The target is thioredoxin.

Target sequence: MSEILEIDDDGFEKDVLNSDKPVVVDFWAPWCGPCRAIGPIVEELEATYGNTVKFVKVNVDENPVTPSKYGIKAIPTLIFFKDGKIADQITGMVSKSKLEAAIKAL

Starting binder sequence: SNYRVSRFNGKTLFTLTSPEGYEAMVEDMEERFDLSEEDLEFIEEEYETFLEYVELYADEPDVIVELTFAITKEGKLKAASVSAHQ

All structures and binding effects here are computed, and however reasonable they seem, none has been measured.

## Trial 1: F8Y, L13I, A70F

In the starting binder, F8, L13 and A70 all lie against the target's W31, and F8 also meets its P30. What follows from making F8Y, L13I and A70F together?

Prediction: Affinity is expected to fall sharply, and the model cannot place the binder reliably. Crowding around W31 is a possible cause, but no single substitution can be blamed. The starting design remains the current lead.

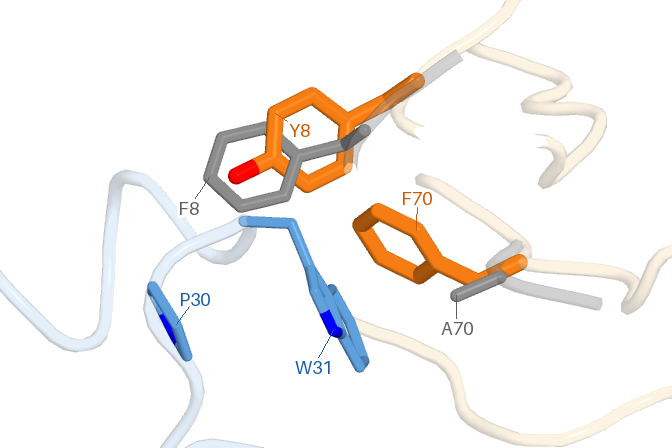
F8Y and A70F near target P30 and W31, with old side chains gray, new ones orange and target residues blue. Each close-up shows one of several predicted models, with close polar atoms joined by dashes; the text goes by what most predictions agree on, which may be fewer bonds.

## Trial 2: A70W

The binder's A70 offers only a methyl group to target W31. How does A70W fare alone?

Prediction: The design is far less likely to bind, by the model, and has no dependable placement. A small side chain here probably leaves room for the target's indole ring, which would also fit the earlier result with phenylalanine.

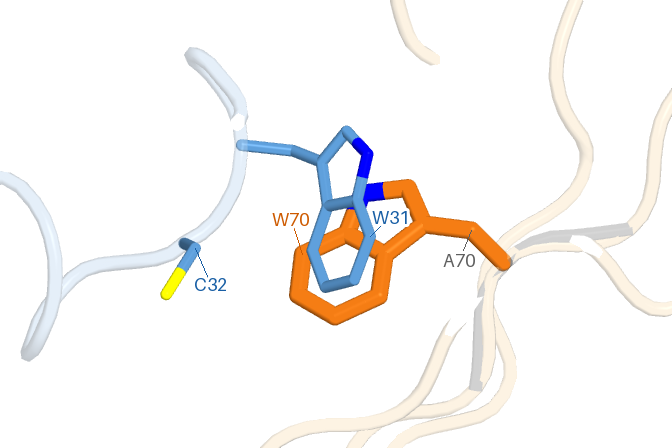
A70W, laid onto the earlier design's pose, with target W31 and C32.

## Trial 3: F42W, K78Y, A80W

Binder F42 rests against target K73. The binder's K78 hydrogen-bonds to the backbone of target V60 and D61, while its A80 pairs backbone to backbone with target K73 and I75. What do F42W, K78Y and A80W do?

Prediction: The modelled interface deteriorates. Binder W42 keeps K73, Y78 touches V60 and hydrogen-bonds to D61, and W80 keeps its pairing while meeting K73 and A74. However, binder A79 loses target K73 and I75, and S81 loses W31. Together, the larger rings may displace the strand.

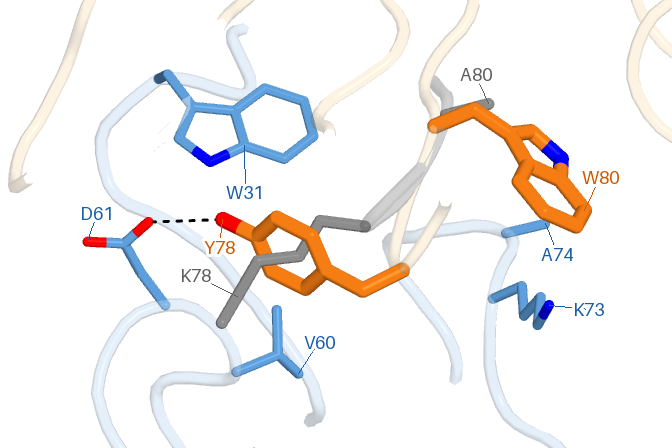
A80W and K78Y with target W31, V60, D61, K73 and A74.

## Trial 4: L13R

Binder L13 makes a nonpolar contact with target W31. What is the effect of L13R?

Prediction: It is expected to hurt badly, leaving the binder's position uncertain. Arginine can stack on tryptophan, but here its length and charge probably disrupt a close hydrophobic fit.

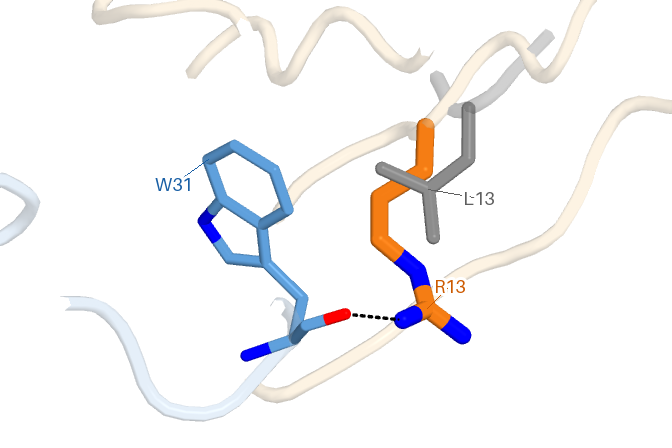
L13R beside target W31.

## Trial 5: S83G

Binder S83 sits against target P34. What happens when S83G removes its side chain?

Prediction: The modelled interface improves, and this becomes the current lead. G83 only grazes target P34 and M93, while binder H85 gains contact with G33. Binder A79 loses target K73 and I75, and S81 loses its hydrogen bond to I75. Glycine may let the strand settle differently, though the contacts alone do not explain the gain.

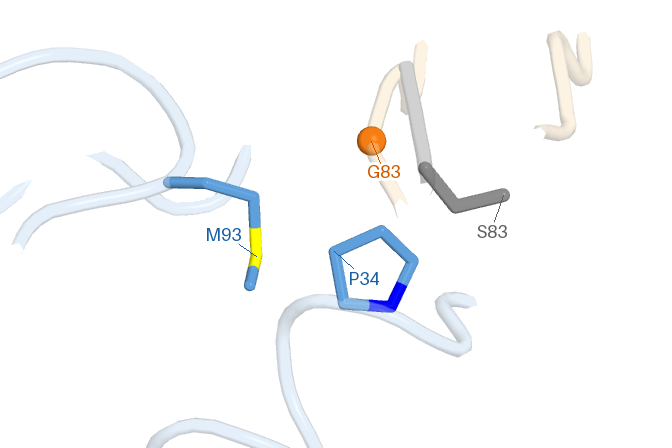
S83G with target P34 and M93.

## Trial 6: E38D

E38, in the binder's second helix, has no lasting contact with the target. Does E38D matter?

Prediction: Expected affinity is essentially unchanged. D38 keeps the charge and also stays clear of the target. The substitution is not kept.

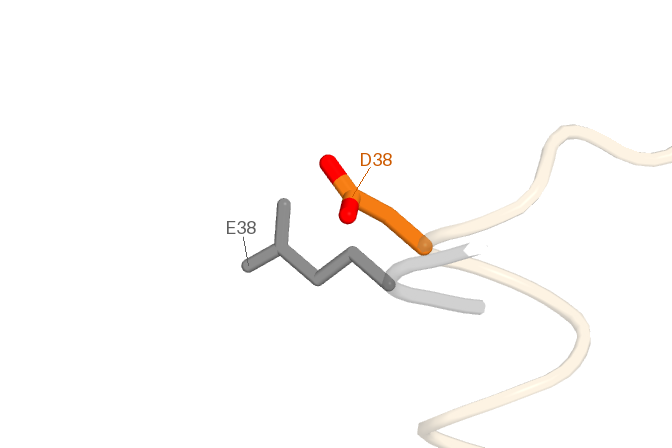
E38D, with no target residue near enough to draw.

## Trial 7: S81L

S81, on the binder's fourth strand, nestles against target W31 and C32. How does S81L change things?

Prediction: Predicted affinity is much lower. L81 leaves those residues and merely brushes target I75 and P76. Binder K78 gains a salt bridge to D61, but K11, A79 and H85 lose packing against the target. Leucine seems too large for this spot.

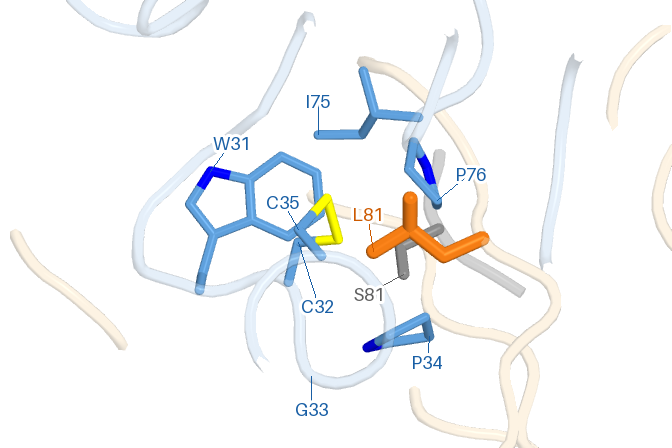
S81L among target W31, C32, G33, P34, C35, I75 and P76.

## Trial 8: D28E, E46Q, I64V

Binder D28 and I64 make no persistent target contact, and E46 just reaches target A74. What comes of D28E, E46Q and I64V?

Prediction: The design is more likely to bind, by the model, and all three substitutions enter the current lead. Q46 still skims A74, while E28 and V64 remain out of contact. The contacts neither explain the gain nor show which substitution supplies it.

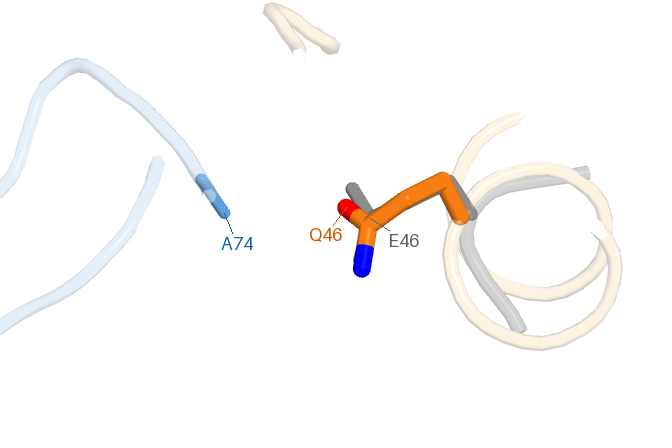
E46Q beside target A74.

## Trial 9: A80E

Binder A80 hydrogen-bonds through its backbone to target K73 and I75. What does A80E do, with that lysine nearby?

Prediction: The modelled interface deteriorates severely. E80 keeps the pairing and touches target A74, but forms no salt bridge, and binder Y53 loses its contact with target M93. An uncompensated charge beside the paired strands is probably costly.

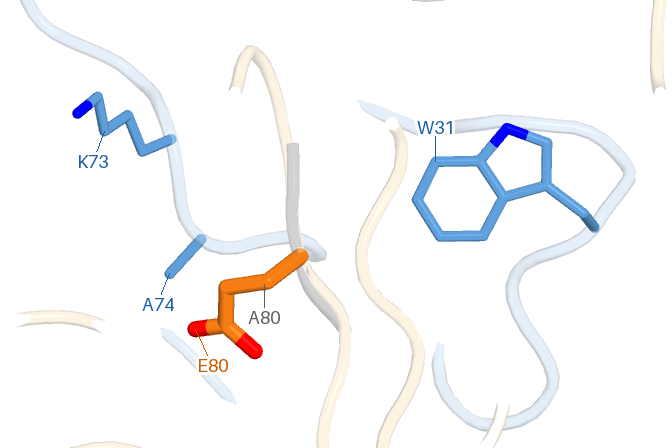
A80E with target W31, K73 and A74.

## Trial 10: Q46H

Binder Q46 lightly touches target A74. How does Q46H compare?

Prediction: The binder is much less likely to bind, by the model, even though H46 presses more fully against A74. A rigid ring may fit worse than a flexible chain, but the contacts give no clear explanation.

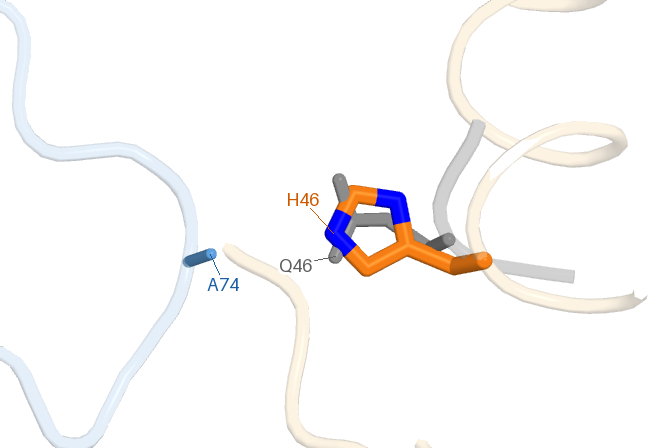
Q46H beside target A74.

## Trial 11: K11M, D39E, S81G

Binder K11 forms a salt bridge with target D61, D39 now only grazes target K73, and S81 lies against target W31 and C32. What is the net effect of K11M, D39E and S81G?

Prediction: Predicted affinity stays about level, and the current lead stands. M11 gives up the salt bridge, E39 has no stable contact, and G81 lightly touches target W31, C32 and I75. In possible compensation, binder K78 forms a salt bridge and hydrogen bond with D61, and V82 pairs with the I75 backbone.

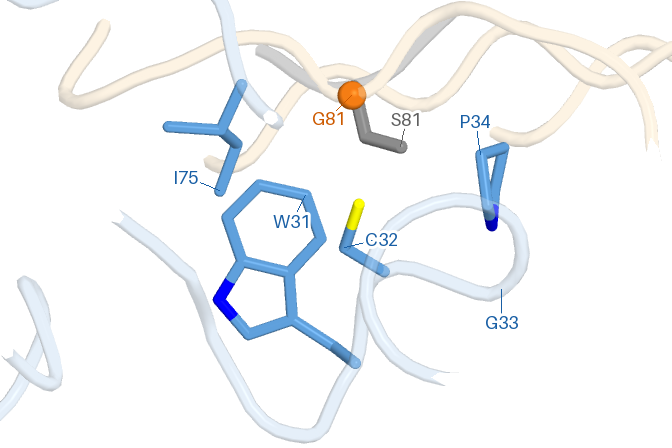
S81G with target W31, C32, G33, P34 and I75.

## Trial 12: K78L

In the current lead, binder K78 only brushes target I72 and K73. What does K78L bring?

Prediction: It is expected to help, and is carried forward. L78 lightly touches target V60, D61, P64, I72 and K73. Target D61 gains packing from binder F8 and hydrogen bonds from N9 and K11, although binder Y53 loses a hydrogen bond to M93. Leucine may suit this partly nonpolar patch and let the other residues close around D61.

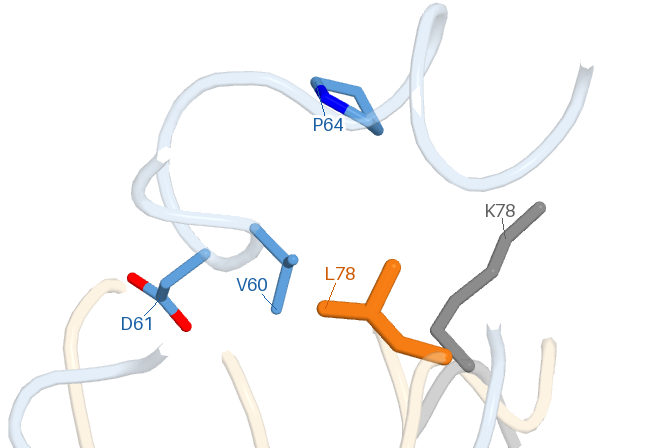
K78L with target V60, D61 and P64.

## Trial 13: N9Y

N9, in a binder loop, now hydrogen-bonds to target D61. What is the result of N9Y?

Prediction: Predicted affinity is lower. Y9 finds no regular partner on the target, so the lost hydrogen bond is the likely cost. A short amide seems better placed to meet the aspartate.

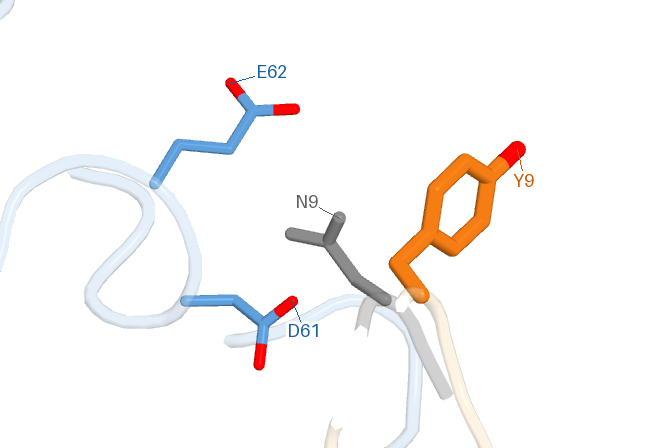
N9Y near target D61 and E62.

## Trial 14: S81P

Binder S81 still contacts target W31 and C32. What happens with S81P?

Prediction: The model expects it to hurt greatly. P81 meets target I75 instead, and binder F8, N9 and K11 lose their recently gained contacts with D61. Proline lacks a backbone NH and restricts backbone shape, so it probably distorts the strand.

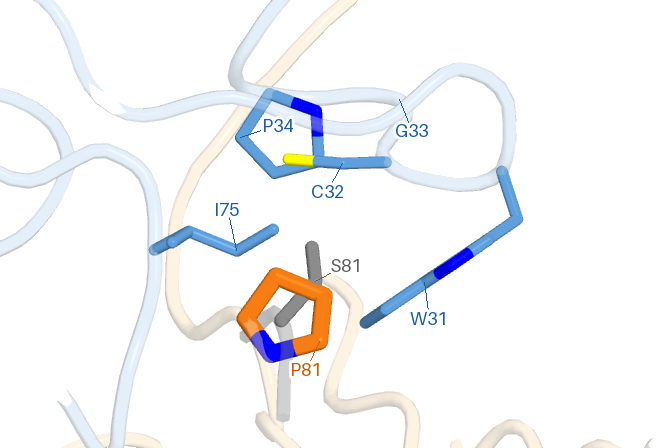
S81P with target W31, C32, G33, P34 and I75.

## Trial 15: E38D

Binder E38 remains out of steady contact with the target. How does E38D behave in the current lead?

Prediction: The modelled interface is about as good as before. D38 stays out of contact, and binder H85 picks up target P34 with no evident benefit. E38 is retained.

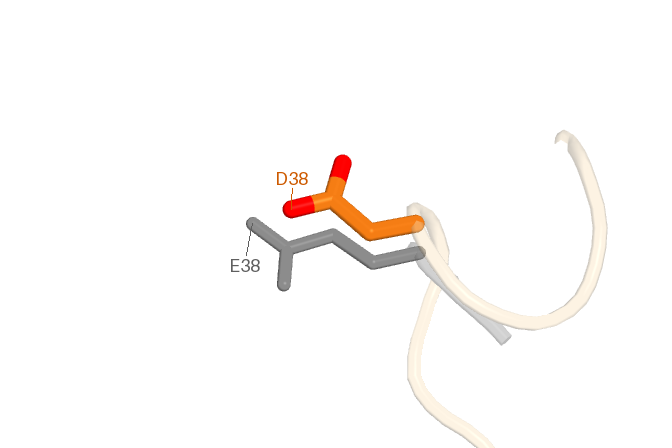
E38D, with no target residue within drawing range.

## Trial 16: K11Y

Binder K11 lies along target D61, forming a salt bridge and a hydrogen bond to its backbone. What does K11Y do?

Prediction: Predicted affinity drops steeply. Y11 keeps the packing and hydrogen bond, but the salt bridge goes, and binder F8 and N9 lose D61. Methionine was tolerated in trial 11, when K78 could take over the salt bridge. With L78 that substitute is absent, which may explain the cost, along with the ring's bulk.

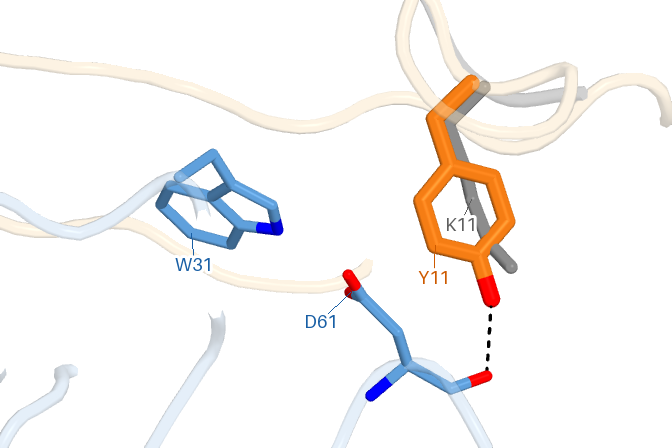
K11Y with target W31 and D61.

## Trial 17: L78T

Binder L78 skims target V60, D61, P64, I72 and K73. How does L78T fare?

Prediction: The design is less likely to bind, by the model. T78 grazes only I72 and K73. Binder H85 gains target P34, but the D61 contacts that arrived with leucine disappear. Threonine is probably too short and polar to support that arrangement.

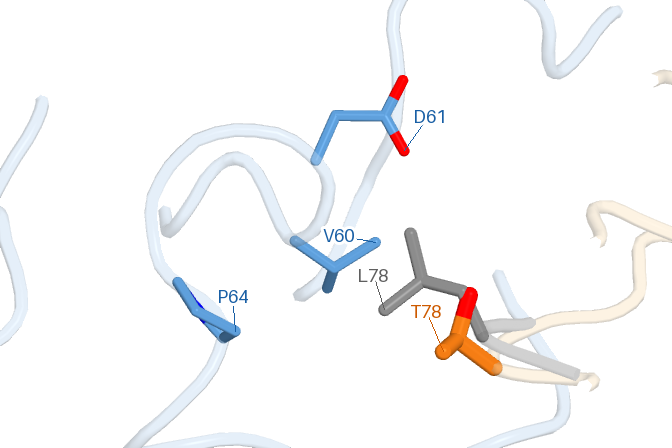
L78T with target V60, D61 and P64.

## Trial 18: A80E

Binder A80 still pairs with the backbone of target K73 and I75. What does A80E do with L78 in place?

Prediction: The modelled interface deteriorates badly. This time the pairing breaks and E80 lies against target C32 and P34. Binder D39 loses its salt bridge to K73, and F42 loses A74. Glutamate again appears hard to accommodate, so A80 stays.

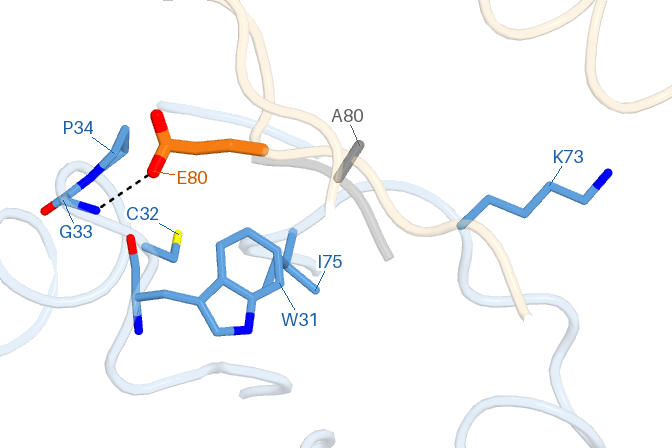
A80E with target W31, C32, G33, P34, K73 and I75.

## What the predictions favor

The best design is the one from trial 12, carrying D28E, E46Q, I64V, K78L and S83G. Its interface is modelled with confidence, and its predicted affinity is much higher than the starting binder's.

Final binder sequence: SNYRVSRFNGKTLFTLTSPEGYEAMVEEMEERFDLSEEDLEFIEEQYETFLEYVELYADEPDVVVELTFAITKEGKLLAASVGAHQ

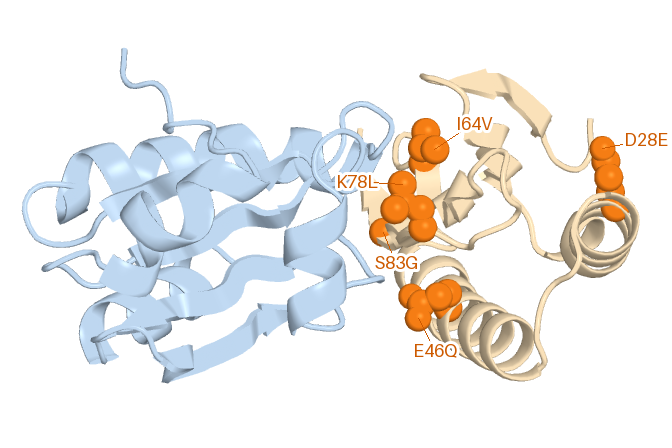
The final complex, with the target pale blue, the binder pale orange and side chains that differ from the start as orange spheres.

The predictions favor a close, largely nonpolar seat for target W31, formed by binder F8, L13, T68, A70, A79 and S81. They favor keeping position 70 small and position 13 hydrophobic. Along the fourth strand, small side chains do best: alanine at 80, whose backbone pairs with target K73 and I75, serine or perhaps glycine at 81, and glycine at 83.

Target D61 is best served by a hydrogen-bonding asparagine at binder position 9 and a positive lysine at 11, with leucine at 78 nearby. Binder D39 and F42 meet target K73 with a negative charge and an aromatic ring, while Y53 and H85 touch target M93 and G33, though none of these is tested alone.

The model argues against bulky rings at binder position 70, arginine at 13, glutamate at 80, leucine or proline at 81, histidine at 46, threonine at 78, and tyrosine at 9 or 11.